Minibinder replacements against a probable nicotinate-nucleotide adenylyltransferase

The target was the probable nicotinate-nucleotide adenylyltransferase of Methylococcus capsulatus.

Target sequence: MIGIYGGTFDPVHYGHLRAALEVREDLELRELRFLPCHQPPHRPPPVADPQTRLRMLEIALADADGGFALDTRELDRGGPSYMVDTLSSIRKETGDEPLCLIVGLDAFLALPAWHRWRRLFSLAHIVVLQRPDYDIEYAEDLKHCVEERQVTDPTQLAAQPDGMIYFLEVTQLAIASTSIRRMLREGRSAKYLLPDAVLELIHRESLYAK

Starting binder sequence: MTVREQIEERIEKLEELKKVLSDEDEIAYTVSDLLEKAQKQINEGADENDYDPEVDGISYKELFNIADAYIKYARRQ

Computed backbone of the complex, before any changes:
Amino acid sequence: MIGIYGGTFDPVHYGHLRAALEVREDLELRELRFLPCHQPPHRPPPVADPQTRLRMLEIALADADGGFALDTRELDRGGPSYMVDTLSSIRKETGDEPLCLIVGLDAFLALPAWHRWRRLFSLAHIVVLQRPDYDIEYAEDLKHCVEERQVTDPTQLAAQPDGMIYFLEVTQLAIASTSIRRMLREGRSAKYLLPDAVLELIHRESLYAK
Amino acid sequence: MTVREQIEERIEKLEELKKVLSDEDEIAYTVSDLLEKAQKQINEGADENDYDPEVDGISYKELFNIADAYIKYARRQ
Repeated sequence: MIGIYGGTFDPVHYGHLRAALEVREDLELRELRFLPCHQPPHRPPPVADPQTRLRMLEIALADADGGFALDTRELDRGGPSYMVDTLSSIRKETGDEPLCLIVGLDAFLALPAWHRWRRLFSLAHIVVLQRPDYDIEYAEDLKHCVEERQVTDPTQLAAQPDGMIYFLEVTQLAIASTSIRRMLREGRSAKYLLPDAVLELIHRESLYAK
Repeated sequence: MTVREQIEERIEKLEELKKVLSDEDEIAYTVSDLLEKAQKQINEGADENDYDPEVDGISYKELFNIADAYIKYARRQ
């Protein structure tokens, strides 16, 4: 079973790495792929260019004991990417192996705003980081998807290629790339928020100094 | 409230959230962009009492539900 963890990673930090580790362990993934985007469609462009964000990910994962990988397909295509197209591309390579698309609860609550979002369930399972509170309100079509597709036993994800929703509680570290970029712009230390080797690259290249 | 007023209210709430959210959170920007498309349709003469018209395949009614679910969650964090 393969996990797909998309993001800008500008820069990658322990919030990303801790969540990814817990997802890989709790779901017993044979591989969890970090999938950096080229440019998020509705945001200002990332501060670091795509190759630099990729290099920071490579450095962050270099001392991992295995089970993490990089998927560069969105960077290789350039421009904005839709997750449905990315998963379609991955599915062509993986056959019927179960795929888990990993998203935050905030992104999940707005899933019906994603391009061709219903198609995602024919391509992968969706693993939502954090369990919702009992009084969470879903958009109507999303509510029906949760009622139809939610499983509470994660071992069921390995039995089918796609189609399920699983809510997974992980350690949420209060670390954000925006805060790191602001600290570095202000001449403050980002020590202990991301791997030392990534921070060394940031300093060497004078990233985020502006 | 009219559809116009409900769009404007939700845009305001999302603009306040953008001031405190991480730049990694694309959702506030995505929902705002859809609301602005709906606002453009209203400004071009769409019926301010009709919730069935769509932006990008999403009805105004469903767009408000998406926005409200996200705003409620994001404010608790």

All structures and effects on binding described here were computed by a prediction model, and none was measured in the laboratory.

The first mutant, D23T, left predicted affinity about level with the starting design. In a binder loop, D23 had formed a salt bridge with target R181 and a backbone hydrogen bond to target R43. Threonine kept the backbone bond, added another to target T178, hydrogen bonded to R181 and lay against both arginines. These contacts may have offset the lost charge pair. The starting design remained the parent, the best design so far and the basis for the next replacement.

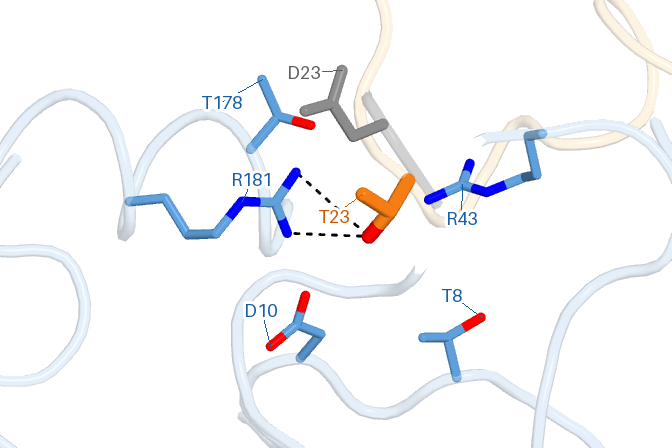
D23T near target R43, T178 and R181, with the old side chain in gray, the new one in orange and target residues in blue. Each close-up shows one of several predicted models, with close polar atoms joined by dashes; the discussion ignores those that don't recur across predictions.

I66V, in the binder's third helix, gave a large predicted gain and became the parent. Isoleucine had rested against target A110 and P112, and valine, one carbon smaller, kept both contacts. Nearby, binder E62 gained a hydrogen bond to the backbone of target D141. The shorter side chain may have let the helix settle more closely, although so modest a change in contacts did not fully explain the size of the gain.

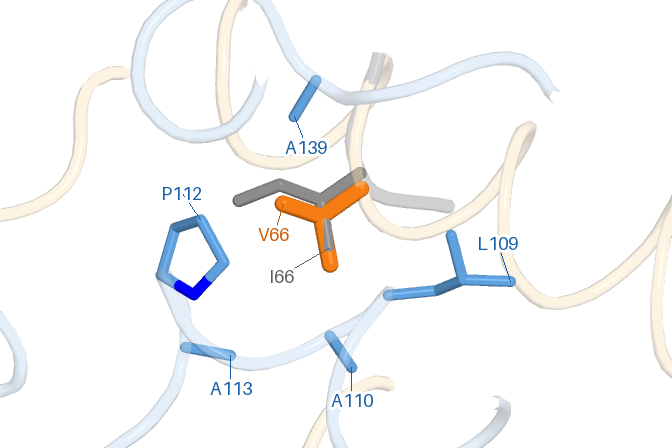
I66V among target L109, A110, P112, A113 and A139.

D33H, in the binder's second helix, made no appreciable difference to predicted binding and was not kept. The parent's aspartate had hydrogen bonded to target H42, whereas histidine lay against that residue, and binder T30 lost its own contact with it. The position appeared to tolerate either way of meeting the target's imidazole ring.

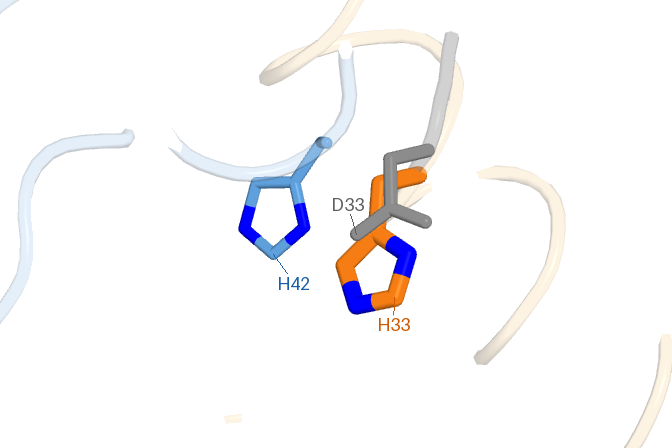
D33H beside target H42.

With E62S, in the third helix, predicted affinity was lower, and the parent stood. Glutamate had lain along target A139, E140 and D141 and hydrogen bonded to the backbone of the latter two. Serine made only a hydrogen bond to D141. Removing a negative charge beside acidic residues might have looked attractive, but the reach and backbone bonding of glutamate apparently outweighed the repulsion.

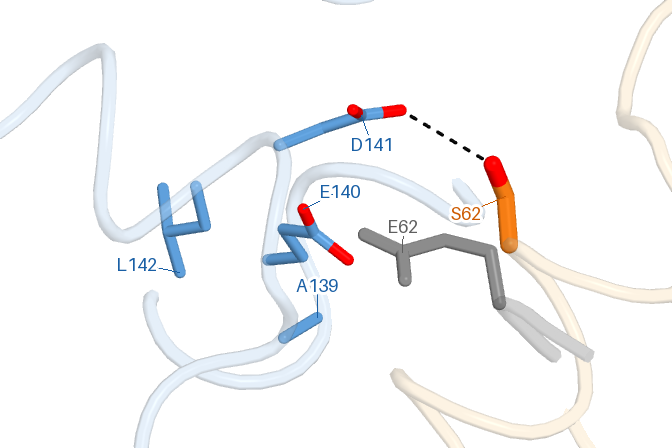
E62S alongside target A139, E140, D141 and L142.

K72Y, farther along the same helix, was expected to hurt binding and was set aside. Lysine had run alongside target E137 and formed a salt bridge with it, while tyrosine hydrogen bonded to target D135 instead. Contacts also changed on the binder's second helix, where Y29 lost target R43 and T30 lost target H42. A neutral hydroxyl was probably a poor substitute for a positive charge against this acidic target loop.

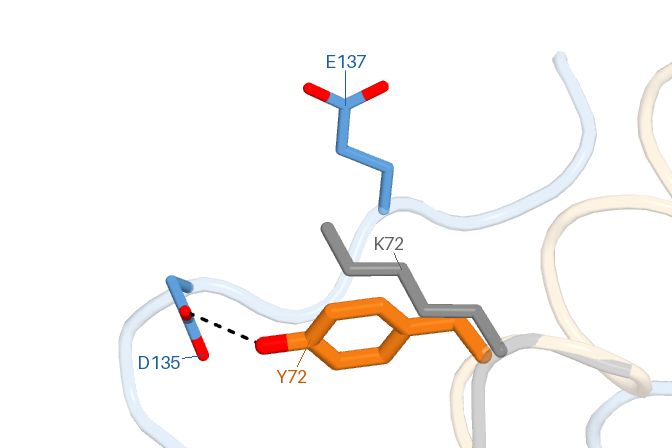
K72Y with target D135 and E137.

I27G, early in the second helix, produced a predicted gain, making I27G/I66V the parent. Isoleucine had leaned on target A107, whereas glycine only grazed target D106 and A110. Its neighbours picked up contacts, however: binder D25 met target D106, the backbone of binder E26 hydrogen bonded to that same aspartate, and binder T30 reached target A113. Removing the side chain seemed to let the main chain approach the target, which may have outweighed the contacts lost by binder E26 and E62 and the usual cost of glycine in a helix.

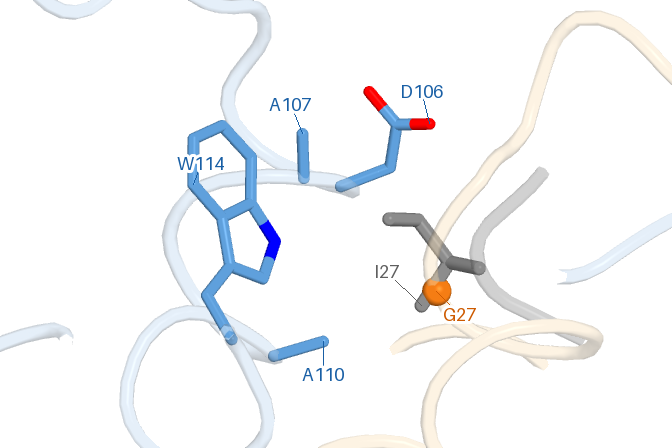
I27G facing target D106, A107, A110 and W114.

R76N, near the end of the third helix, caused a large predicted loss and was dropped. Arginine had formed salt bridges with target D133 and D135. The mutant could not be placed reliably on the target, so its contacts were unknown. Asparagine lacks both the length and the charge of arginine, and the result suggested that those salt bridges anchored this end of the binder.

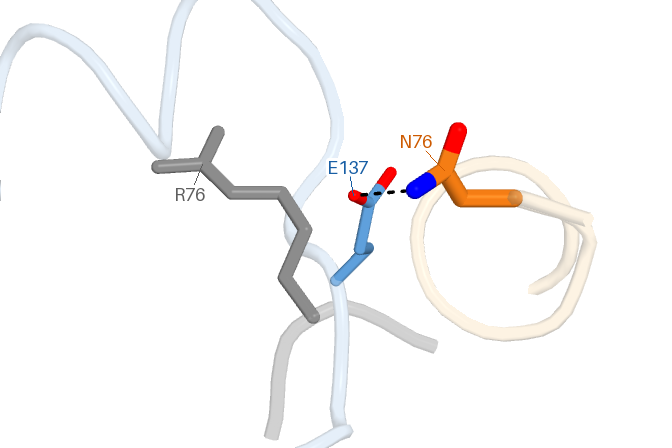
R76N near target E137, with the old binder laid onto the new pose.

D25N, in the loop before the second helix, was expected to help binding and was carried forward, giving the parent D25N/I27G/I66V. Aspartate had pressed its negative charge close to that of target D106. Asparagine kept the contact with a similar shape and no charge. The backbone of binder G27 also gained a hydrogen bond to D106, and binder V31 met target A110, although binder Y29 and T30 lost touch with target H42. Relief of charge repulsion was the likeliest explanation.

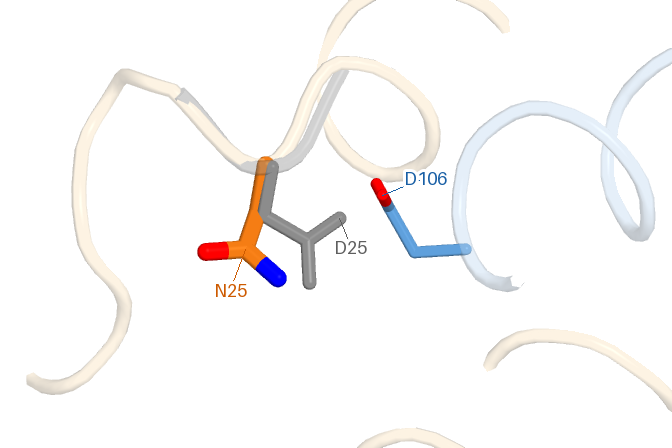
D25N next to target D106.

T30A, in the second helix, probably lowered predicted affinity and was not adopted. Threonine had fitted against target A113 and W114, which alanine scarcely reached. With no other contacts changing, any loss plausibly came from leaving this small space underfilled.

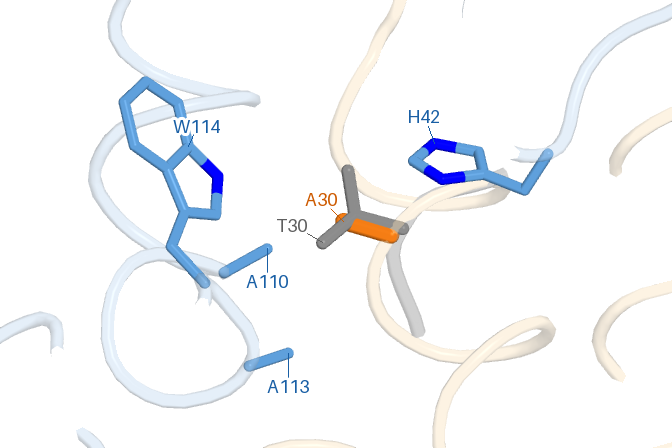
T30A amid target H42, A110, A113 and W114.

T30Q, made at the same position of the same parent, gave a large predicted loss. Where threonine had sat against target A113 and W114, glutamine yielded no dependable binding arrangement to inspect. Its longer, polar side chain may not have fitted so close an approach, but there were no contacts to confirm this.

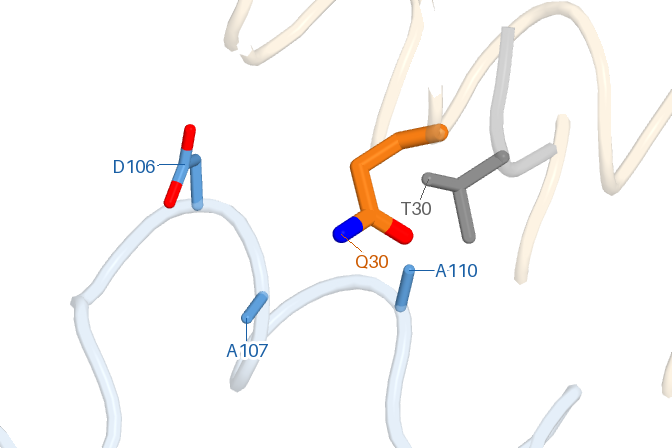
T30Q with target D106, A107 and A110, the old binder superimposed on the new pose.

T30W was expected to hurt binding severely, so threonine stayed. Tryptophan kept contact with target W114 and reached target Y82 and H115 in place of A113, but the binder shifted, and its D23 lost the hydrogen bonds to target R43 and T178. The large ring seemed to find room only by displacing the binder. Taken together, the replacements at position 30 pointed to a space suited to a side chain about the size of threonine.

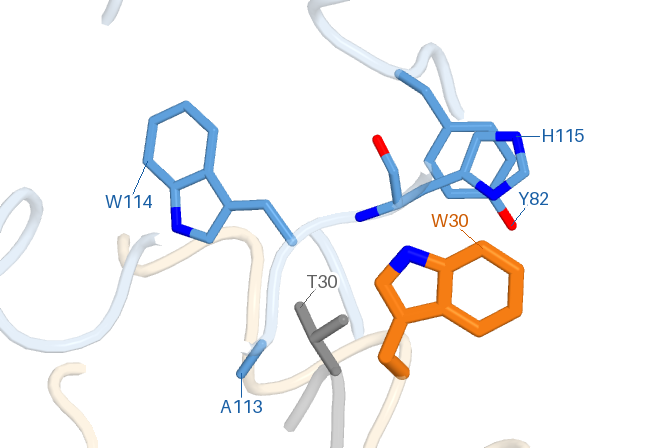
T30W by target Y82, A113, W114 and H115, with the old binder overlaid on the new pose.

For S22Y, in the binder loop, predicted affinity was far lower, and the replacement was discarded. Serine had only brushed target A176 and T178, and tyrosine found no consistent partner. The binder moved, with its D23 exchanging the hydrogen bonds to target R43 and T178 for one to target S179. Despite making little contact itself, position 22 may have needed a small residue for the loop to sit in place.

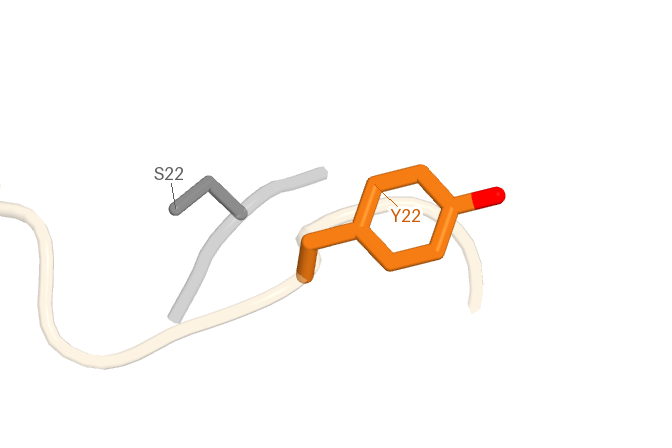
S22Y with the old binder laid onto the new pose and no target residue close enough to be drawn.

Y29D, in the second helix, brought a large predicted loss and was not retained. Tyrosine had lain against target R43, and aspartate kept that contact while adding a salt bridge. Yet the binder changed position, and its D23 lost the backbone bond to R43, a hydrogen bond to target T178 and the salt bridge with target R181. The aromatic ring may have held R43 where the binder loop could use it, a role the new charge pair apparently could not fill.

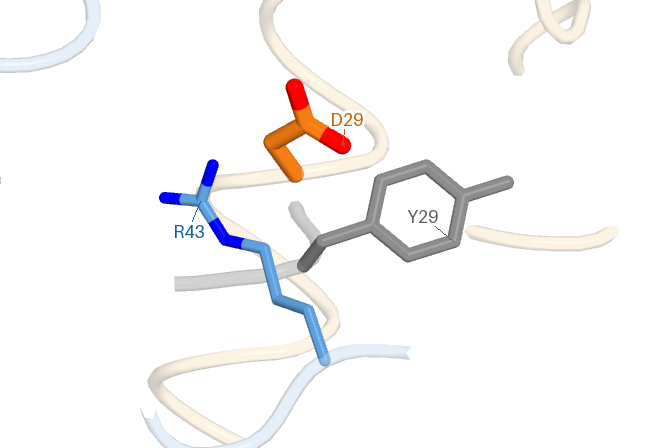
Y29D and target R43, with the old binder superimposed on the new pose.

N25R, back in the loop, left predicted affinity essentially unchanged, and the parent kept asparagine. Arginine also rested against target D106, but formed no salt bridge with it and came near the like charge of target R131. Elsewhere, binder Y70 gained a hydrogen bond to D106 while binder V31 lost target A110, among other exchanges. This fitted the view that removing the negative charge at position 25 mattered, and that a positive one offered no further net benefit.

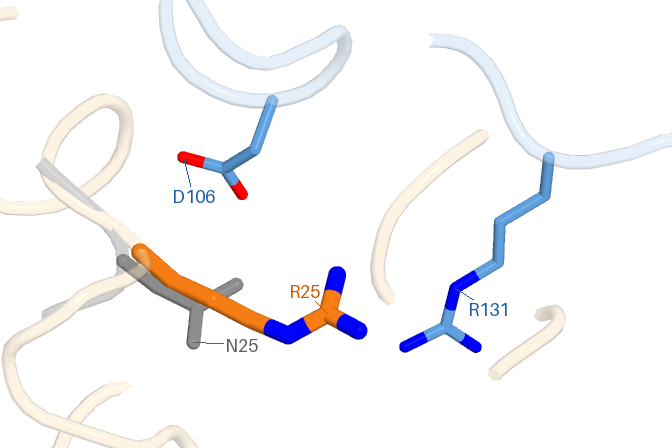
N25R with target D106 and R131.

The best design overall was D25N/I27G/I66V, with a confidently modelled interface and a predicted affinity far higher than that of the starting design.

Its sequence: MTVREQIEERIEKLEELKKVLSDENEGAYTVSDLLEKAQKQINEGADENDYDPEVDGISYKELFNVADAYIKYARRQ

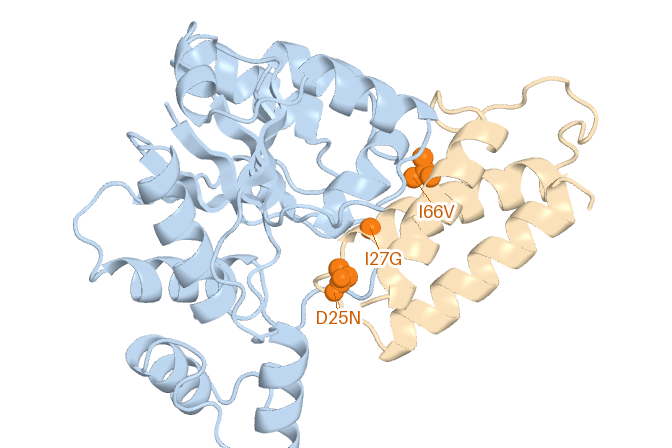
The whole final complex, with the target in pale blue, the binder in pale orange and the side chains that differ from the start as orange spheres.

The predictions favored a binder held by polar contacts at two sites. In the binder loop, D23 engaged target R43, T178 and R181, and threonine served about as well. Binder E24, which was never varied, hydrogen bonded to target H13, H16 and S177, while the ring of binder Y29 lay against R43. On the binder's third helix, the long, positive side chains of K72 and R76 paired with the target's acidic loop at E137, D133 and D135. Glutamate was preferred to serine at binder position 62, despite its acidic surroundings.

Between those sites, the predictions favored compact binder residues against the target surface from D106 to W114: glycine at 27, threonine at 30 and valine at 66, along with a non-acidic residue at 25. Binder V31, L34, Y70 and Y73 added contacts there but went untested, and position 33 accepted aspartate or histidine. The modelled results argued against bulk at binder positions 22 and 30, probably against trimming 30 to alanine, against aspartate at 25 or 29, and against giving up the positive charge at 72 or 76. New local contacts did not compensate in any mutant that shifted the binder and broke its loop's hold on target R43.